The starting design is a 94-residue helical minibinder set against a bacterial DUF1059 domain-containing protein. Its third helix supplies most of the interface, lying across helical and loop residues of the target, while the second helix adds charged side chains and the first makes a small contact. The structures are computed, and every effect on binding described here comes from calculation, not experiment.

The target's sequence is: MKQNELGLKNGKWLIANCGNYPSESNCKVVLMAPDNQREDLLDAVVDHAVKCHGHANNRELRNEISKMLETMIVS

The starting binder's sequence is: SLAARRKIARLYREVLAYIREAARMIRRALRFARTREGRRQARAHQREHRESAAKARRRFRRPGLTAREARDLHNHYILVFGRLIHLSKKILAQ

Structure prediction before any mutation:
């Protein structure tokens, strides 16, 4: 029942939680990655937003998603 | 066409509603933030809100705006103001 059941590495993680934002689908997708893979996470979240939420794939979108990332410490 | 104009109007009305809700939440954060840092953050969100709202209104009012462009603007500004609402709620929860 604890976070260790997911097998996540200890350390700093970045999280994008769609549930914090309104959407037509009431999306609850959570994407996360270790802090040292920030750009990989941004690519994945941008792709999700474009394909699933109909966003235009441009620099403005990536900039807004970058501001949405939250930090979590796994220990 | 008439259908396109109706869609653009609906999309703009939805963005305007988010602009108003973000403003309301930022004012609550300014009034009820428990820390100096929380109030500083709320003031920064208020500045971003003012700039973003002005820009959104200009872009939606552009002569010749297409329904496709309006959909793109709508998607973008729902995210912008949705984030400001979320951040203001976090300040209030501190």
């Amino acid at each position: 029942m604890k976070q260790n059941e997911l097998g996540l590495k200890n350390g700093k993680w970045l999280i994008a939680n769609c549930g914090n934002y309104p959407s037509e689908s009431n999306c609850k997708v959570v994407l996360m990655a270790p802090d040292n893979q920030r750009e990989d996470l941004l690519d994945a979240v941008v792709d999700h937003a474009v394909k699933c939420h109909g966003h235009a794939n441009n620099r403005e979108l990536r900039n807004e998603i970058s501001k949405m990332l939250e930090t979590m410490i796994v220990s | 066409s008439l259908a396109a104009r109706r869609k653009i109007a609906r999309l703009y009305r939805e963005v305007l509603a988010y602009i108003r809700e973000a403003a309301r939440m930022i004012r609550r954060a300014l009034r009820f933030a428990r820390t100096r840092e929380g109030r500083r953050q709320a003031r920064a969100h208020q500045r971003e809100h003012r700039e973003s709202a002005a820009k959104a209104r200009r872009r939606f009012r552009r002569p010749g705006l297409t329904a496709r462009e309006a959909r793109d603007l709508h998607n973008h500004y729902i995210l912008v103001f949705g984030r400001l609402i979320h951040l203001s709620k976090k300040i209030l929860a501190q």

Along the third helix, the binder's Asn75 meets the target's Gly54 and His55 loop, and its His76, Leu79 and Val80 lie over a surface formed by the target's His55, Glu60 and Glu64. Further along, the binder's Arg83 reaches the target's Tyr21, Glu64, Lys67 and Met68, and its His86 and Lys90 engage the target's strand residue Glu70. From the second helix, Lys55 and Arg59 form salt bridges with the target's Glu60, and Glu48 forms one with the target's Lys67. The binder's Tyr18 and Ile78 rest against the target's Pro22. Each round makes its swaps in the running best, which at first is this design.

The first round makes the swap Tyr18Leu, which, taken on its own, appears to disfavor binding strongly in the prediction. Tyr18 is the first helix's contact with the target's Pro22, and with leucine there the binder can no longer be placed reliably. Aromatic faces stack well against proline rings, so the shorter, branched leucine probably lacks the reach or the flat surface for this job. Tyrosine stays.

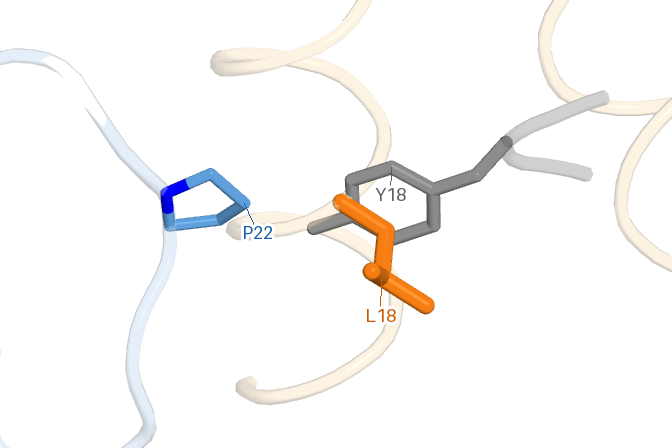
Tyr18Leu is shown near the target's Pro22 with the variant laid onto the earlier design's pose, the old side chain in gray, the new one in orange and target residues in blue. Here and below, any dashes link polar atoms that lie close in one sampled model; the description keeps to bonds found in a majority of the models.

For binding to the target, Val80Gln is predicted to be about neutral. Val80, on the third helix, lies against the target's Glu64, and glutamine keeps that contact while adding a hydrogen bond to it. A hydrogen bond near solvent often does little more than replace bonds to water, which may be why it brings no clear gain. The running best keeps valine.

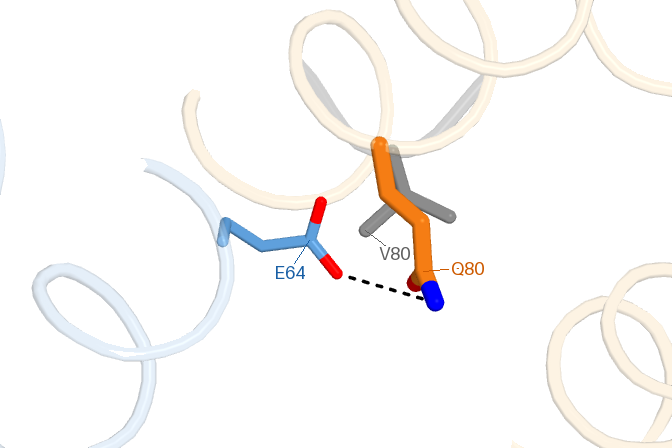
Val80Gln is shown with the target's Glu64.

Under the Arg59Glu/Leu79Ala variant, interaction with the target is expected to be strongly disfavored. The binder's Arg59 had a salt bridge to the target's Glu60, and its Leu79 lay against the target's His55 and Glu64; the variant has no dependable bound arrangement. One swap puts a negative charge where an acid's partner used to be, and the other strips nonpolar bulk from the middle of the interface. Either could be responsible, and neither is kept.

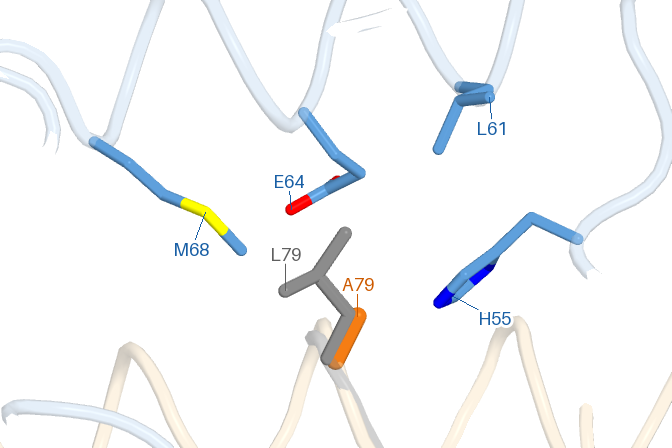
Leu79Ala is shown with the target's His55, Leu61, Glu64 and Met68.

The next round brings Lys7Glu/Gly82Tyr, a pair computed to be beneficial for binding to the target. Position 7, on the first helix, has no persistent contact with the target as either lysine or glutamate. On the third helix, Gly82 only grazes the target's Tyr21 and Pro22, whereas tyrosine settles against both. The added aromatic surface could help, but so could trimming the positive charge of a very basic binder, and this round cannot separate the two. Both swaps enter the running best.

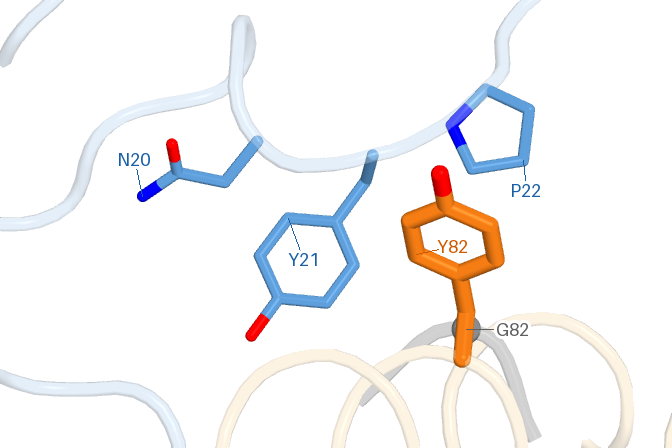
Gly82Tyr is shown with the target's Asn20, Tyr21 and Pro22.

Introducing Leu79Tyr into the binder sharply lowers its predicted affinity for the target. In the running best, Leu79 nestles among the target's Tyr21, Glu64 and Met68, and with tyrosine the modelled complex becomes unreliable. A rigid ring tipped with a hydroxyl may be too large for that space. Together with the earlier alanine variant, which carried a second swap, this suggests a site suited to a medium-sized aliphatic side chain. Leucine is retained.

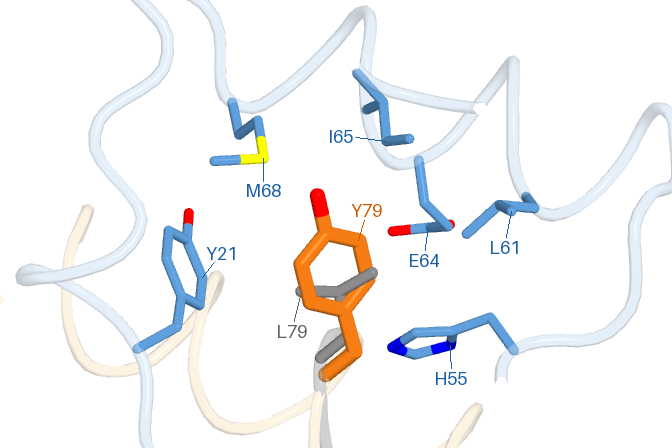
Leu79Tyr is shown with the target's Tyr21, His55, Leu61, Glu64, Ile65 and Met68.

Taken on its own, His76Leu appears to favor binding in the model. Both side chains lie against the target's helical Glu60, and the variant gains a contact nearby, between the binder's Asp72 and the target's Ala56. A glutamate is charged only at its tip, and its methylene groups offer a surface that a nonpolar neighbor can cover. Leucine plausibly does this better than the polar histidine ring, and it is also a better helix former. It joins the running best.

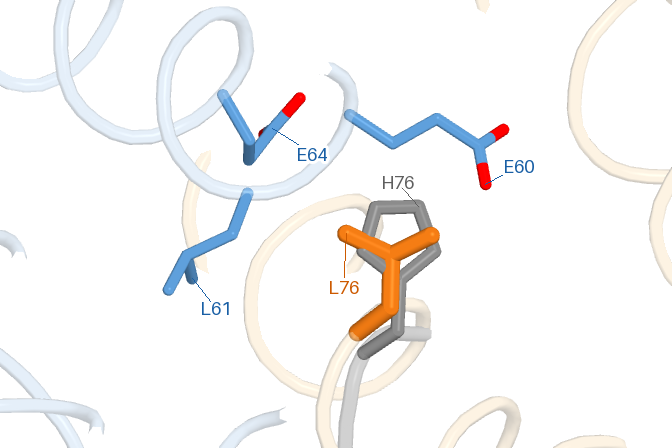
His76Leu is shown with the target's Glu60, Leu61 and Glu64.

For binding to the target, Glu48Arg is predicted to be detrimental. The second helix's Glu48 forms a salt bridge with the target's Lys67, though it also sits near the like-charged target residue Glu64. Arginine makes no lasting contact with either. The binder's Arg83 gains a hydrogen bond to the backbone of the target's Lys67 but loses its contacts with the target's Tyr21 and Glu64, and the binder's Tyr82 leaves the target's Asn20. Pairing with the lysine seems to matter more than avoiding the nearby acid, so Glu48 remains.

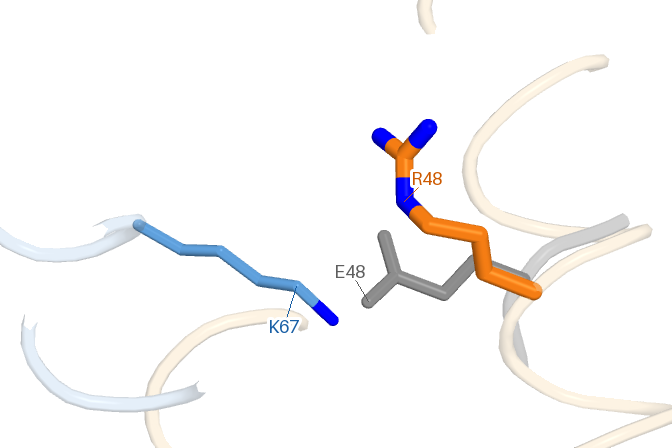
Glu48Arg is shown with the target's Lys67.

Under the Arg83Gln/Lys90His variant, the modelled interaction with the target is heavily disfavored. The binder's Arg83 lay along the target's Tyr21, Lys67 and Met68 and formed a salt bridge with its Glu64. Glutamine still touches Tyr21 and Met68 and makes hydrogen bonds to Tyr21 and the Lys67 backbone, but the bridge is gone. Histidine at the binder's position 90 likewise gives up the bridge to the target's Glu70. Elsewhere, the binder's Asn75 gains a backbone hydrogen bond to the target's His53, while contacts with the target's His55 and Asn20 are lost. The new hydrogen bonds apparently cannot offset these losses, though the blame cannot be divided between the swaps. Both are dropped.

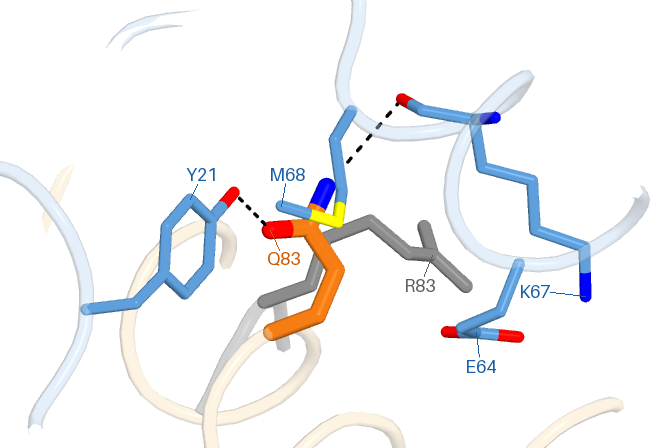
Arg83Gln is shown with the target's Tyr21, Glu64, Lys67 and Met68.

The Lys55Pro/Arg83Ile pair is computed to be very harmful for binding to the target. It removes the binder's Lys55, which paired with the target's Glu60, along with the arginine that paired with the target's Glu64, and no trustworthy placement emerges. Proline lacks a backbone amide hydrogen and may distort the second helix, while isoleucine has neither arginine's reach nor its charge. The cause could lie with either or both, and the running best is unchanged.

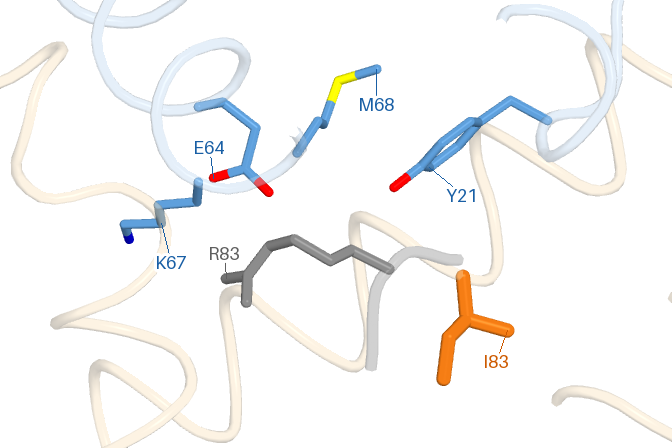
Arg83Ile is shown near the target's Tyr21, Glu64, Lys67 and Met68, with the variant laid onto the earlier design's pose.

Introducing Asp72Asn/Arg83Ala into the binder greatly lowers its expected affinity for the target. The binder's Asp72 touched the target's loop residue Ala56, and the variant's position on the target is too uncertain to say what survives. Asparagine keeps aspartate's shape without the charge, whereas alanine removes almost all of the arginine side chain. Chemistry points to the second as the larger disturbance, but the two are not tested apart. Neither is carried forward.

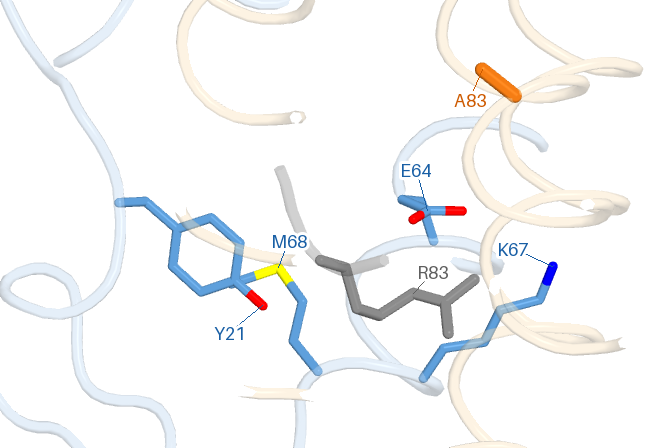
Arg83Ala is shown near the target's Tyr21, Glu64, Lys67 and Met68, with the variant laid onto the earlier design's pose.

Taken on its own, Arg83Asp appears to disfavor binding in the calculation. Aspartate accepts a hydrogen bond from the target's Tyr21 and still touches both Tyr21 and Met68, but it no longer contacts the target's Lys67 or bridges to its Glu64. Reversing the charge removes the binder arginine's closeness to a like charge on Lys67, yet that relief evidently fails to make up for the lost length and pairing. Arginine stays.

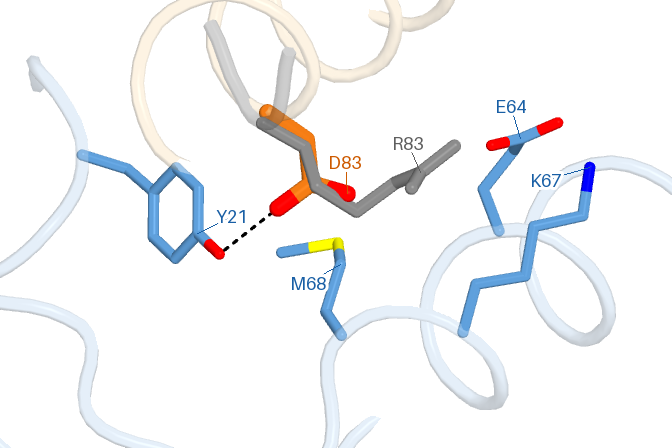
Arg83Asp is shown with the target's Tyr21, Glu64, Lys67 and Met68.

For binding to the target, Asn75Asp is modelled as roughly neutral. The binder's Asn75 donates a hydrogen bond to the backbone of the target's Gly54 and rests against the neighboring His55. Aspartate has no side-chain amide to donate that bond, but it is nearly the same shape and keeps the His55 contact. The hydrogen bond therefore seems dispensable. With nothing gained, asparagine is kept.

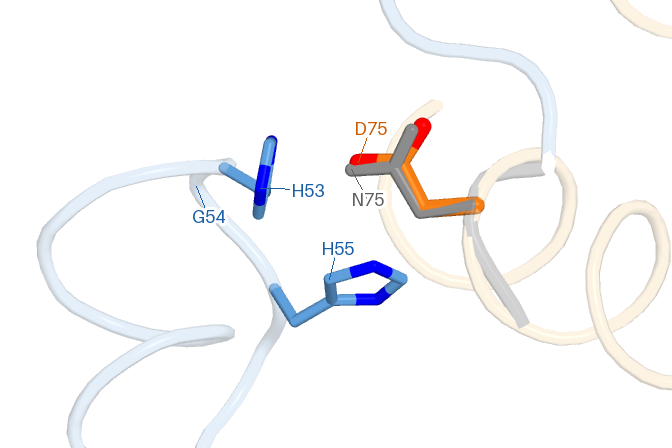
Asn75Asp is shown with the target's His53, Gly54 and His55.

Under the Leu76Glu variant, interaction with the target is predicted to be strongly disfavored. The glutamate still lies against the target's Glu60, as leucine did, but now brings a like charge to it. The binder shifts on the target, its Arg59 loses the salt bridge to Glu60, and its Tyr82 and Arg83 come away from the target's Asn20 and Tyr21, respectively. Repulsion is the likely trigger, which fits the order at this position: leucine first, histidine next and glutamate last. Leu76 is retained.

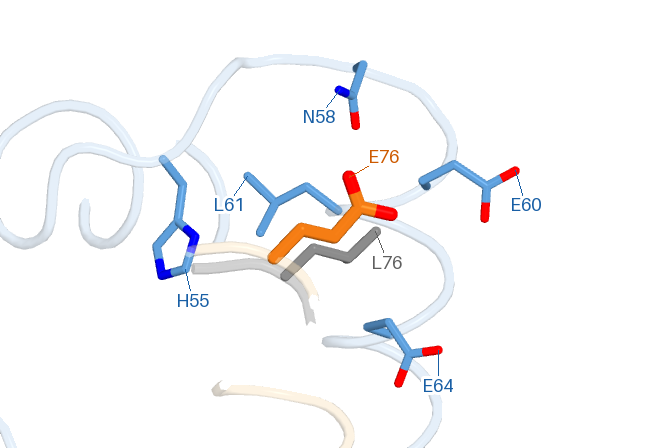
Leu76Glu is shown with the target's His55, Asn58, Glu60, Leu61 and Glu64.

The Tyr82Met swap is computed to be largely inconsequential for binding to the target. Tyrosine here touches the target's Asn20, Tyr21 and Pro22, and methionine keeps the Tyr21 and Pro22 contacts. The binder's His86 also comes to touch the target's Tyr21 as its Arg83 moves off that residue. The position thus seems to have no particular need for an aromatic ring. The running best keeps tyrosine.

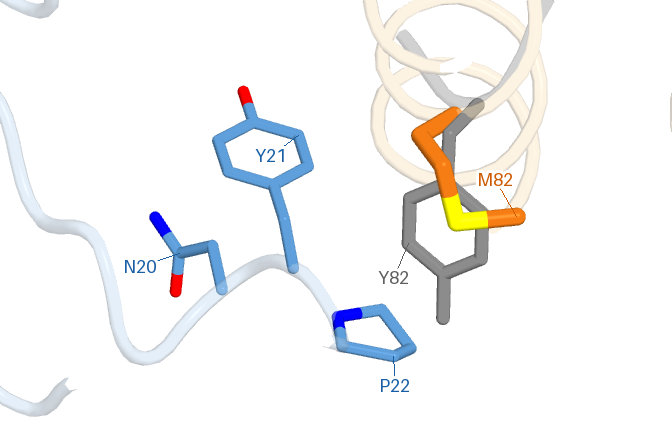
Tyr82Met is shown with the target's Asn20, Tyr21 and Pro22.

Introducing Arg83Ser into the binder lowers its predicted affinity for the target. Serine only brushes the target's Tyr21, Glu64 and Met68, and it does not reach Lys67. The binder's His86 also loses its hydrogen bond to the target's Glu70, although its Asn75 gains one to the backbone of the target's His53. Serine and aspartate each do worse as single swaps, which suggests that this position needs arginine's length, its positive charge or both. Arg83 remains.

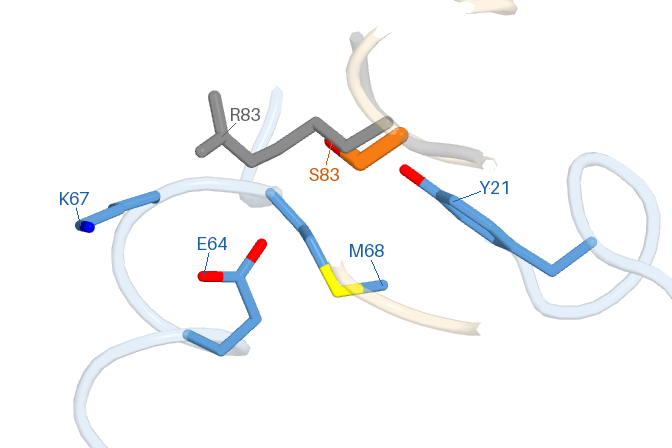
Arg83Ser is shown with the target's Tyr21, Glu64, Lys67 and Met68.

Taken on its own, Tyr82Gly, a return to the starting residue, appears to favor binding in the prediction. The tyrosine's contacts with the target's Asn20, Tyr21 and Pro22 shrink to a glancing touch on Tyr21, while the binder's Tyr18 regains its place against the target's Pro22. A large side chain at position 82, whether tyrosine or methionine, may compete with Tyr18 for that proline. The result also hints that the earlier paired gain owed something to Lys7Glu, although that swap is never tested alone and has no direct contact to explain it. Glycine enters the running best.

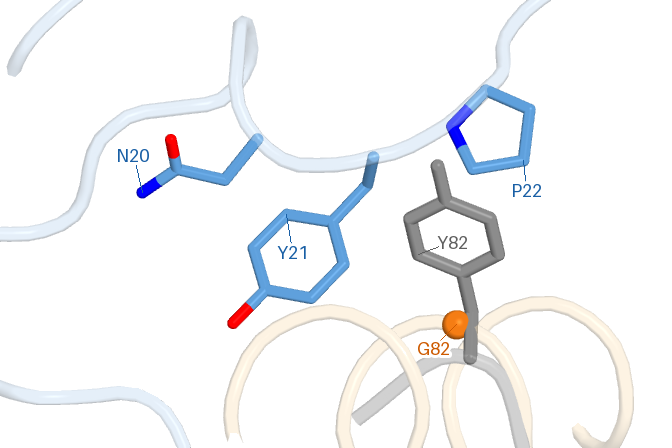
Tyr82Gly is shown with the target's Asn20, Tyr21 and Pro22.

This last variant is the best design overall. It differs from the start only by Lys7Glu/His76Leu, has a confidently modelled interface and is predicted to bind far better.

Its sequence is: SLAARREIARLYREVLAYIREAARMIRRALRFARTREGRRQARAHQREHRESAAKARRRFRRPGLTAREARDLHNLYILVFGRLIHLSKKILAQ

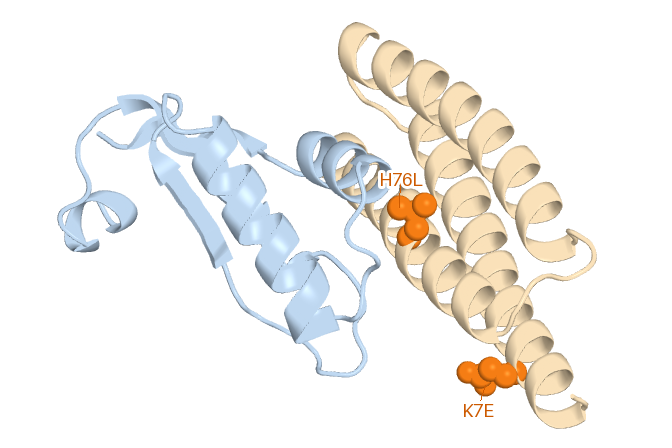
The whole final complex is shown with the target in pale blue, the binder in pale orange and the side chains that differ from the start as orange spheres.

Against this target, the predictions favor a helix that presents medium-sized nonpolar side chains at the center of the interface: leucine at binder position 76, over the target's Glu60 and Glu64, and leucine at 79, against the target's His55 and Met68. They favor tyrosine at 18 for the target's Pro22, with glycine leaving room at 82. At 83 they favor arginine, which in the final model lies along the target's Lys67 and Met68 without the bridge to Glu64, so its reach may matter as much as its charge.

Around that center, the favored design matches the target's charges, with the binder's Glu48 facing Lys67, its Lys55 and Arg59 facing Glu60, and its Lys90 facing Glu70. Of these, only Glu48 is tested alone. Binder position 75 tolerates aspartate and position 80 tolerates glutamine, with little predicted effect from the hydrogen bond lost or gained. The predictions count against an acid at 76, a positive charge at 48, a bulky ring at 79, a short side chain at 83 and leucine in place of Tyr18.